# Two helices on an arginine-rich face: a Paracoccus GntR-family regulator

## The site and the starting design

The target is a DNA-binding transcriptional regulator of the GntR family from *Paracoccus*. Its chosen site poses a mixed chemical problem. A greasy strip is bordered by several arginines, while a neighboring helical stretch carries acids, a histidine and a methionine. A binder must bury hydrophobic side chains in the strip, answer the positive charge around it, and cope with different chemistry a short distance away. Structures and rankings alike were computed: every judgment of binding here rests on scoring predicted complexes, not on a measurement.

Target sequence: MAENAENLIVDGVIEAILERRLRAGTKLSEPELCEIYDCSRTDVRRALVILATRKTVELRRNRGAFVRVPSQPEARNVFQARRAIEKTLARNAAQHAKKIDLAALDKVVQAEIAARESGDRARAIRLSGEFHMVLAKIGQNDVLAEFLHELVMRSSLIIGLFSGSNHVLCQDDEHGEIAAAIQRGDGIRASDLLEAHLRHIEAQLIFDTMPEASDLRHILGR

Starting binder sequence: SDFDDEEFESLLDKLLQLVDAFLDYDEDNDDDDDDSEDKFLNAFDELSKKLQKKFYRRFFLRR

Here is the predicted structure of the unmutated complex.
């Protein structure tokens, strides 16, 4: 029913980043976005504000909006925070998981496998993040889950920008192993597997700035 | 439902006013870039935290 230009721009920019079509530091020209999405400048600006609040875009005074360029230290700090928080949530989840929770975890794992098999990089990254948020919900600590939600959004951007496509699409079934440990009630094992998983993801990041063509219409698939 | 949508739009409108002033500012007439940018970033961060809390609640409450 309602096709909102604001939402189309937000989703399109995020997808282009996660597909590595839109590179870190790229300018998001308001006039070009208005033309691409056939919408008002107000719609574009609303989308850019939303993207900035999600730390996807950096606003520069009098120069406009740019895709953020997360630093290696920022990435290291984000993954360090994720490991600290998720170790606790995994142990809690192993203590509290019920059949419906295990089914929810398995559903996400299977959807992620399917996204990888179809070559859908953006969907695979989103579903990987969703696995951790479902696990966090089972962990019954809303304070930690709220912090984790921000960290998952930030790390998904970092993965999209700096992880090679082979590594994202070729990952082993690490989420399946974590879910199995939770099913067995083995909180220590679930925590150890999760920490190793997050270290593996971080180790695959490559921070470079290779120039690329910046045809925004082609990049956004419009 | 309606109250959550109204609060979200109100926060977004405040953010838009702040951002419009920041992005549309005439650079030829403003030499105090560091102080103005810091004021913008601080105000933006405060409003952004409130909006991010609404994103989190939508994810968990709608599930």
């Amino acid at each position: 029913m309602a096709e909102n230009a604001e939402n189309l721009i937000v989703d399109g920019v995020i997808e282009a980043i996660l597909e590595r079509r839109l590179r870190a530091g790229t300018k998001l020209s308001e006039p070009e976005l208005c033309e691409i999405y056939d919408c008002s400048r107000t719609d574009v600006r609303r989308a850019l504000v939303i993207l900035a609040t999600r730390k996807t875009v950096e606003l520069r005074r009098n120069r406009g909006a740019f895709v953020r360029v997360p630093s290696q230290p920022e990435a290291r700090n984000v993954f360090q925070a994720r490991r600290a928080i998720e170790k606790t949530l995994a142990r809690n989840a192993a203590q509290h998981a019920k059949k419906i929770d295990l089914a929810a975890l398995d559903k996400v794992v299977q959807a992620e496998i399917a996204a990888r098999e179809s070559g859908d990089r953006a969907r695979a990254i989103r579903l990987s993040g969703e696995f951790h948020m479902v696990l966090a919900k089972i962990g019954q600590n809303d304070v930690l889950a709220e912090f984790l939600h921000e960290l998952v959004m930030r790390s998904s951007l970092i993965i999209g920008l700096f992880s090679g496509s082979n590594h994202v699409l070729c990952q082993d079934d690490e989420h399946g192993e974590i879910a199995a440990a939770i099913q067995r009630g083995d909180g220590i094992r679930a925590s150890d597997l999760l920490e190793a998983h997050l270290r593996h993801i971080e180790a695959q990041l490559i921070f470079d700035t290779m120039p690329e063509a910046s045809d925004l219409r082609h990049i956004l698939g419009r | 439902s309606d109250f959550d949508d109204e609060e979200f739009e109100s926060l977004l409108d405040k953010l838009l006013q702040l951002v419009d002033a920041f992005l549309d500012y005439d650079e030829d007439n403003d030499d105090d870039d560091d102080d103005s940018e810091d004021k913008f970033l601080n105000a933006f961060d405060e409003l952004s935290k409130k909006l991010q809390k609404k994103f989190y609640r939508r994810f968990f409450l709608r599930r």

The starting binder, a 63-residue minibinder, placed two helices on the site. On helix 1, binder Leu12, Leu15, Val19 and Phe22 packed along target Val49, Ile50 and Leu59, while binder Glu9, Asp13, Asp20 and Asp24 paired with target Arg45 and Arg46. On helix 2, binder Phe44, Ser48 and Leu51 lay near target Thr53, and binder Tyr56, Phe59 and Phe60 reached target Met133, Lys137, Ala145, Glu146 and His149.

## Helix 1 acids and the helix 2 tyrosine

The first variant, D24W/R63E, is expected to be a weaker binder than the starting design, which stayed the parent. Binder Asp24, on helix 1, had formed a salt bridge with target Arg45; binder Arg63, at the chain's end, had no steady contact. The new pose was too uncertain to read. Tryptophan cannot offer a negative charge to an arginine, which may have contributed.

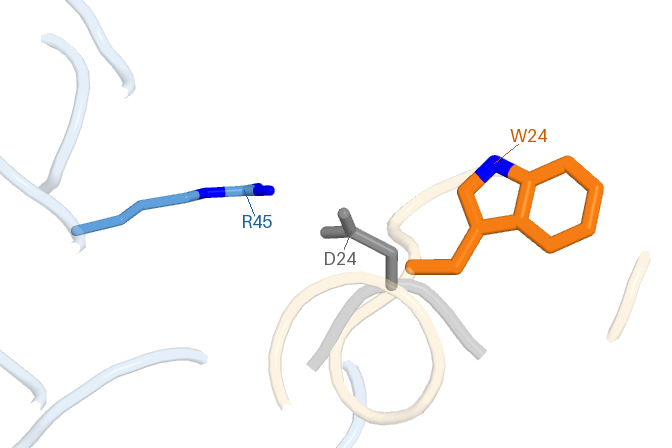
Close-up of D24W beside target Arg45, with the old side chain in gray, the new one in orange and the target residue in blue. In every panel, a dashed line is a polar contact in that particular model; a bond that most other predictions lack is treated as absent in the text.

L15F/Y56L was strongly disfavored by the calculation, so the parent was unchanged. Binder Leu15 had packed on target Val49 from helix 1, and binder Tyr56 on target Ala145, Glu146 and His149 from helix 2. No reliable placement emerged for the variant. Leucine lacks tyrosine's ring and hydroxyl, a possible handicap beside these partly polar residues, but the two mutations were not separated.

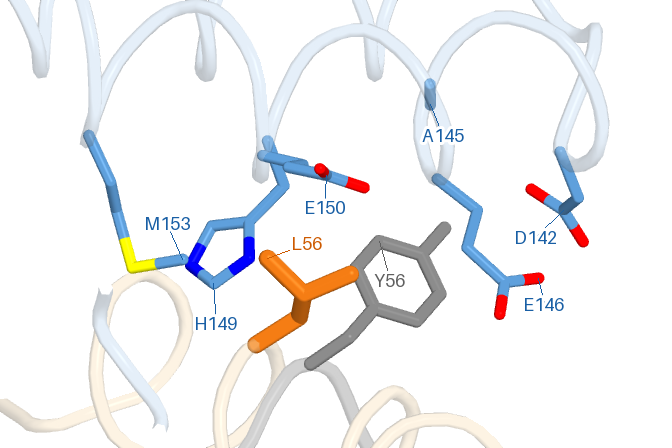
Close-up of Y56L, laid onto the earlier design's pose, with target Asp142, Ala145, Glu146, His149, Glu150 and Met153.

## Around target Leu59

F22I, a single mutation near the end of helix 1, is expected to enhance affinity, and it became the new parent. Binder Phe22 had packed on target Leu59, Arg60 and Arg61. Ile22 kept only the Leu59 packing, along with the backbone hydrogen bonding to target Asn62. The smaller hydrophobe perhaps suited Leu59 without crowding the arginines. Elsewhere, binder Asp26 gained a backbone hydrogen bond to target Asn62, while binder Val19 shifted from target Val49 and Leu59 to Arg45.

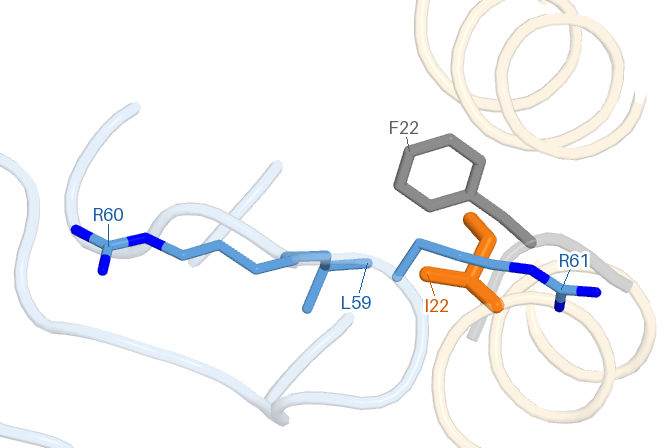
Close-up of F22I with target Leu59, Arg60 and Arg61.

F44L/F59M, both on helix 2, was predicted to bind much more weakly than this parent, which was retained. Binder Phe44 had packed on target Val49, Ala52 and Leu59, and binder Phe59 on target Ile50 and Thr53. The model offered no trustworthy pose for the replacements. Both mutations removed an aromatic ring, so lost packing surface is a plausible cause, though neither can be blamed alone.

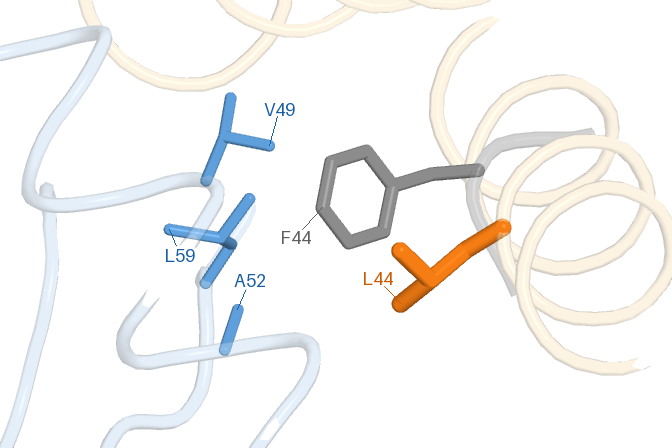
Close-up of F44L, laid onto the earlier design's pose, with target Val49, Ala52 and Leu59.

## From the Leu59 contact to the Arg45 contact

I22S/Y56N was far inferior by the score and was not carried forward. Binder Ile22 had been packing on target Leu59, and binder Tyr56 on target Glu146. With the variant's pose unresolved, its new contacts cannot be described. Serine is small and polar, a likely poor substitute for isoleucine against a leucine; the share owed to Asn56 is unknown.

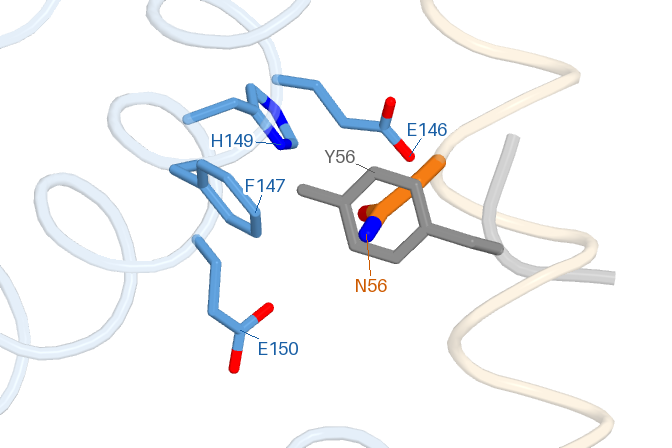
Close-up of Y56N with target Glu146, Phe147, His149 and Glu150.

D24F/E37D is expected to reduce affinity sharply, and the parent held its place. Binder Asp24 now bridged both target Arg41 and Arg45, whereas binder Glu37, on helix 2, had no steady contact. Again the prediction did not settle on a pose. Phenylalanine, like tryptophan before it, has no charge with which to pair with arginine, so the loss of Asp24 is a reasonable suspect.

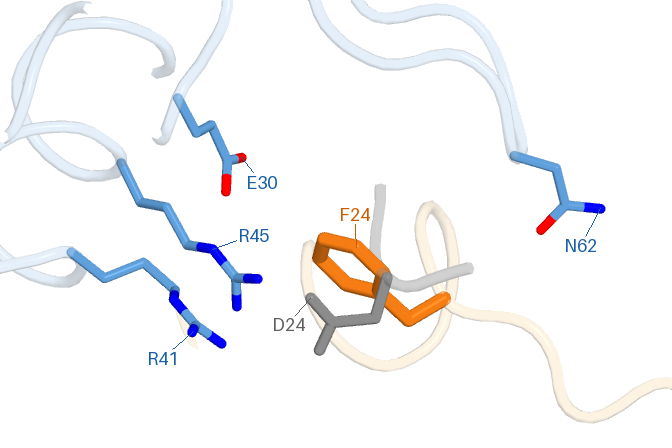
Close-up of D24F with target Glu30, Arg41, Arg45 and Asn62.

V19L/D20N, neighboring mutations on helix 1, was favored by the calculation and became the parent. Binder Val19 had touched only target Arg45; Leu19 packed on target Arg45, Leu48, Val49 and Leu59. Binder Asp20 had formed a salt bridge with target Arg45, which Asn20 replaced with a hydrogen bond. Leucine's extra length probably helped it cover more of the greasy strip, but the pair was never split. Binder Arg62 also gained a salt bridge with target Asp11, though it sat near the like-charged target Arg54.

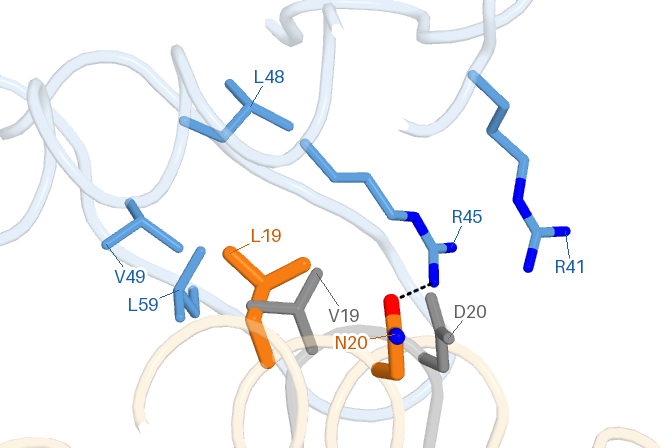
Close-up of V19L and D20N with target Arg41, Arg45, Leu48, Val49 and Leu59.

## Helix 2 beside Thr53 and Arg54

L41R/F55E is expected to be a weaker binder, so the parent stood. Binder Leu41 had only grazed target Leu59; Arg41 hydrogen-bonded to that residue's backbone. Binder Phe55, without steady contact before, became a glutamate that packed on target Ile50 and paired with target Arg54. These gains came with losses: binder Ile22 gave up its backbone hydrogen bonding to target Asn62, and binder Glu37 its salt bridge with target Arg61. The new polar contacts may not have repaid that disruption.

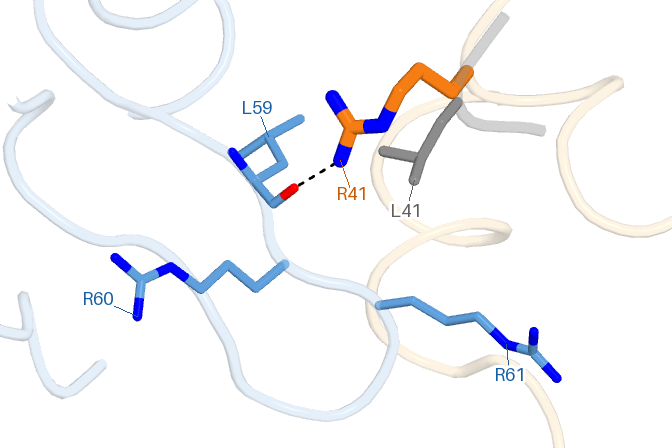
Close-up of L41R with target Leu59, Arg60 and Arg61.

D34N/L51F came out level with the parent by the score and was not adopted. Binder position 34, in the loop between the helices, had no steady contact before or after. On helix 2, binder Leu51 had brushed target Thr53, and Phe51 packed on it more firmly. Binder Arg62, meanwhile, lost a hydrogen bond to target Asn7. The extra aromatic surface perhaps had too little greasy surface to cover at a lone threonine.

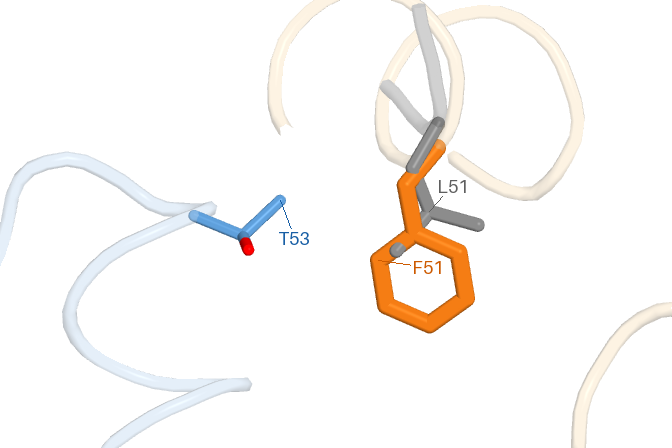
Close-up of L51F with target Thr53.

F55E alone was disfavored by the calculation, leaving the parent in place. This variant isolated the glutamate, which again formed a salt bridge with target Arg54 and packed on target Ile50 and Arg54. Binder Leu51 and Gln52 picked up contacts with target Thr53. However, binder Phe59 lost its packing on target Ile50 and Thr53 and its backbone hydrogen bond to Arg54, finding target Met153 instead. A charged side chain is probably a poor neighbor for Ile50, salt bridge notwithstanding.

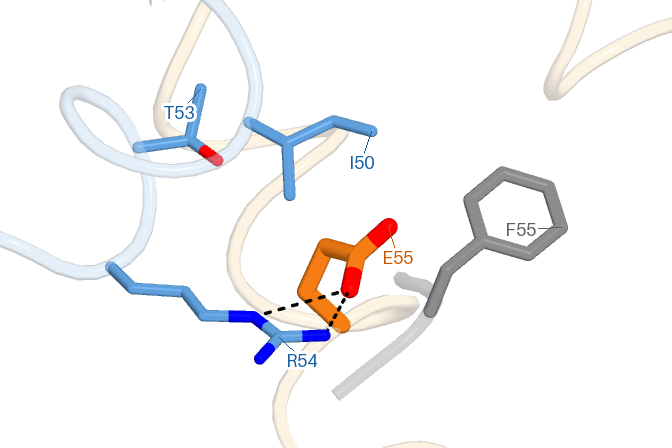
Close-up of F55E, with the old binder laid onto the new pose, beside target Ile50, Thr53 and Arg54.

F55E/F59Y was much inferior to the parent by the score and was set aside. The glutamate was the one just described; the tyrosine replaced binder Phe59, which had packed on target Ile50 and Thr53 and made a backbone hydrogen bond to target Arg54. No dependable pose was available to show what became of these contacts. Glu55 had already scored poorly alone, but how much Tyr59 added could not be told.

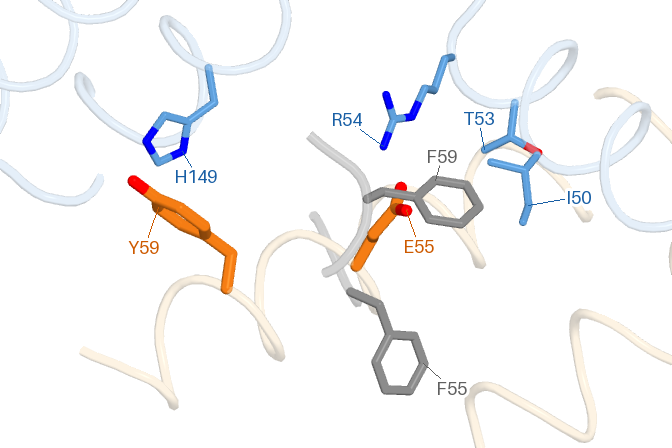
Close-up of F55E and F59Y, laid onto the earlier design's pose, with target Ile50, Thr53, Arg54 and His149.

## The loop edge and the helix 1 core

L23R/E27D is expected to be a far weaker binder, and the parent remained. Binder Leu23, on helix 1, had packed on target Arg45 and Gly64; binder Glu27, in the loop, had made only marginal contact with target Asn62. The predicted pose was not firm enough to interpret. Placing an arginine where its predecessor lay against target Arg45 invites charge repulsion, the likeliest contributor here.

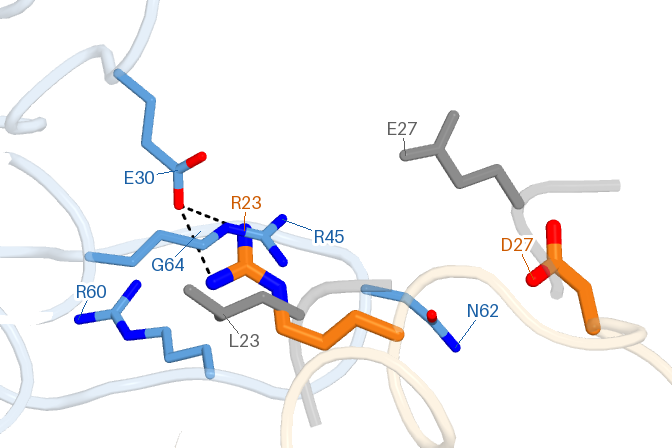
Close-up of L23R and E27D with target Glu30, Arg45, Arg60, Asn62 and Gly64.

E37R, a single mutation on helix 2, was predicted to lower affinity and was not kept. Binder Glu37 had packed on target Arg61 and formed a salt bridge with it. Arg37 still packed there and hydrogen-bonded to target Asn62, but the salt bridge was gone, as was binder Tyr25's packing on Arg61. Exchanging opposite charges for like ones offers a simple explanation.

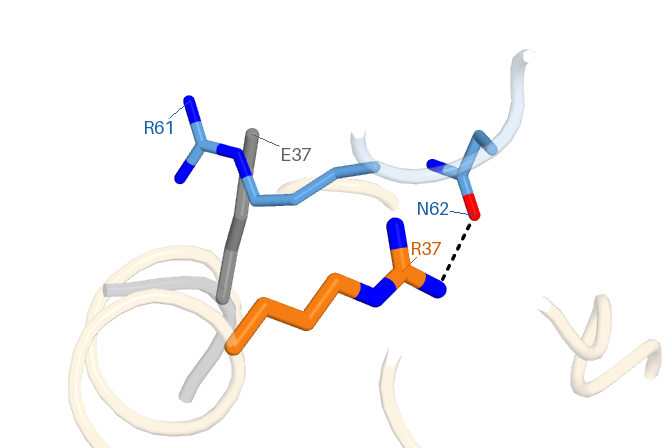
Close-up of E37R with target Arg61 and Asn62.

L12Y/D31E was heavily disfavored by the calculation, so the parent did not change. Binder Leu12, on helix 1, had packed on target Arg46 and Val49, while binder Asp31, in the loop, had no steady contact. The variant's arrangement could not be modelled with confidence. Tyrosine is bulkier and more polar than leucine and may not have fitted against Val49.

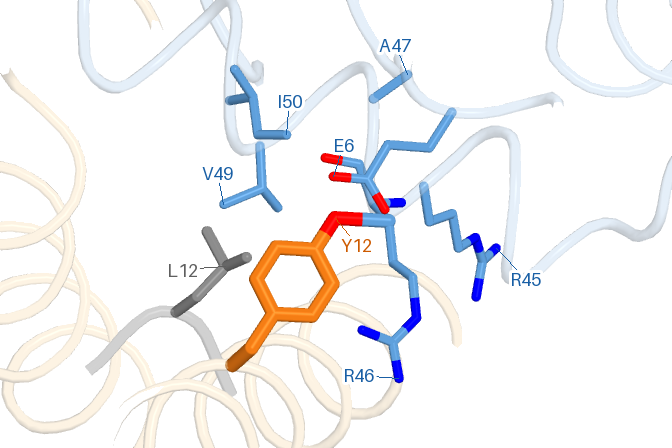
Close-up of L12Y with target Glu6, Arg45, Arg46, Ala47, Val49 and Ile50.

## The far end of helix 2

D24S/Y56H is expected to weaken binding severely, and the parent was kept. Here the contacts could be read. Binder Asp24 had bridged target Arg41 and Arg45; Ser24 merely skimmed target Asn62. Binder Tyr56 had packed on target Glu146 and His149; His56 packed on His149 alone, with a hydrogen bond to it. Binder Arg63 gained a salt bridge with target Glu130, evidently not enough to compensate. Losing the negative charge at position 24 is the clearest deficit, though the histidine may share the blame.

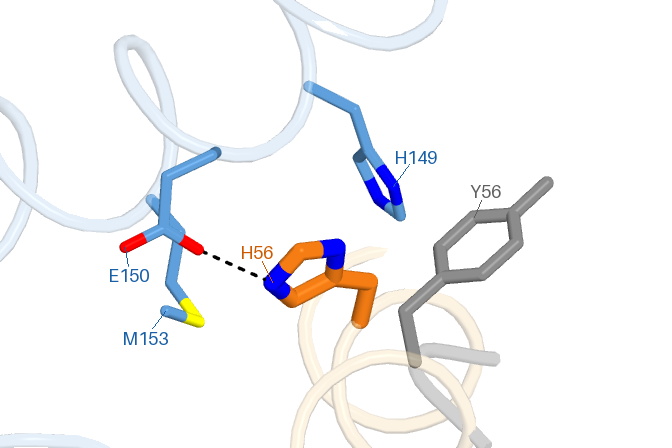
Close-up of Y56H, with the old binder laid onto the new pose, beside target His149, Glu150 and Met153.

F59Y/F60K was superior to the parent by the score and replaced it. Binder Phe59 had packed on target Ile50 and Thr53; Tyr59 instead packed on target Glu130, Met133 and His149 and hydrogen-bonded to Glu130. Binder Phe60 had barely met target Arg54, whereas Lys60 formed a salt bridge with target Asp142. Binder Phe55 also gained packing on target Ile50, although binder Arg62 lost its salt bridge with target Asp11. Polar and positive groups probably suited this acidic stretch better than two phenylalanines, but the mutations were not tested apart.

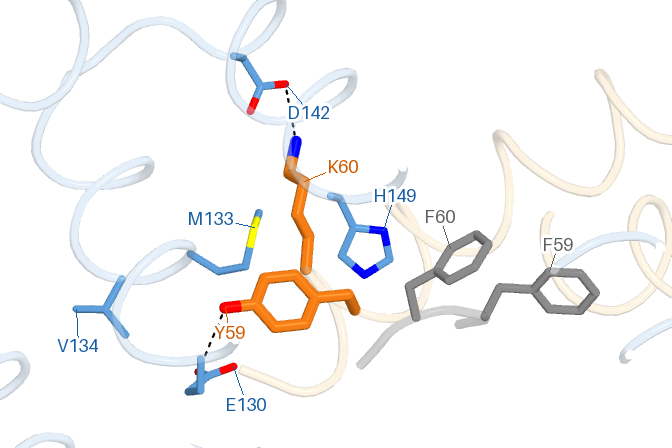
Close-up of F59Y and F60K, with the old binder laid onto the new pose, beside target Glu130, Met133, Val134, Asp142 and His149.

That last variant was the overall best. It combined F22I, V19L/D20N and F59Y/F60K, and is expected to be a much stronger binder than the starting design.

Final binder sequence: SDFDDEEFESLLDKLLQLLNAILDYDEDNDDDDDDSEDKFLNAFDELSKKLQKKFYRRYKLRR

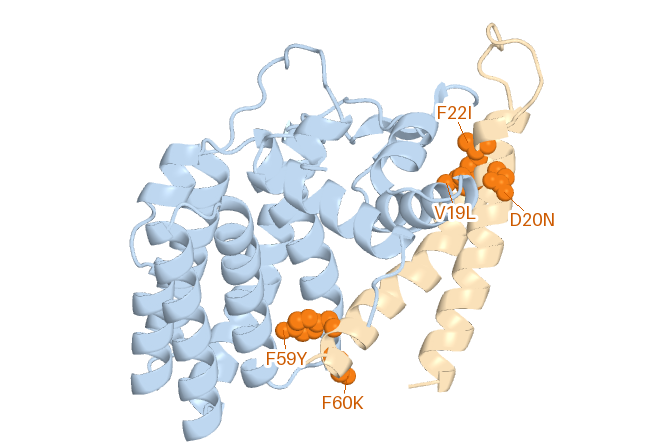
The whole final complex, with the target in pale blue, the binder in pale orange and the side chains that differ from the start shown as orange spheres.

## What this target wants from a binder

The predictions favor a helix 1 with a hydrophobic face and an acidic flank. Leucines at binder positions 12, 15, 19 and 23 and isoleucine at 22 line target Val49, Leu59 and the aliphatic parts of nearby arginines. Only F22I was tested alone; the support for the leucines comes from paired mutations. Asp24 looks worth keeping for target Arg41 and Arg45, since tryptophan, phenylalanine and serine all scored worse there, each alongside another mutation. Asn20 was tolerated in a favorable pair, so not every acid on this flank need stay charged.

On helix 2, the predictions favor phenylalanine at position 55, against target Ile50, Thr53, Arg54 and Met153. Glutamate there was unfavorable even alone, despite its salt bridge. Phe44 and Tyr56 also appear valuable, though every test of them was paired. Near target Glu130 and Asp142, Tyr59 and Lys60 worked well together, while Tyr59 beside Glu55 did not.

The main thing to avoid is positive charge facing the target's arginines: E37R scored worse alone, and L23R did so with a partner. A new polar contact is also a weak argument by itself, because several variants gained one and still ranked lower when established packing or charge pairing was lost.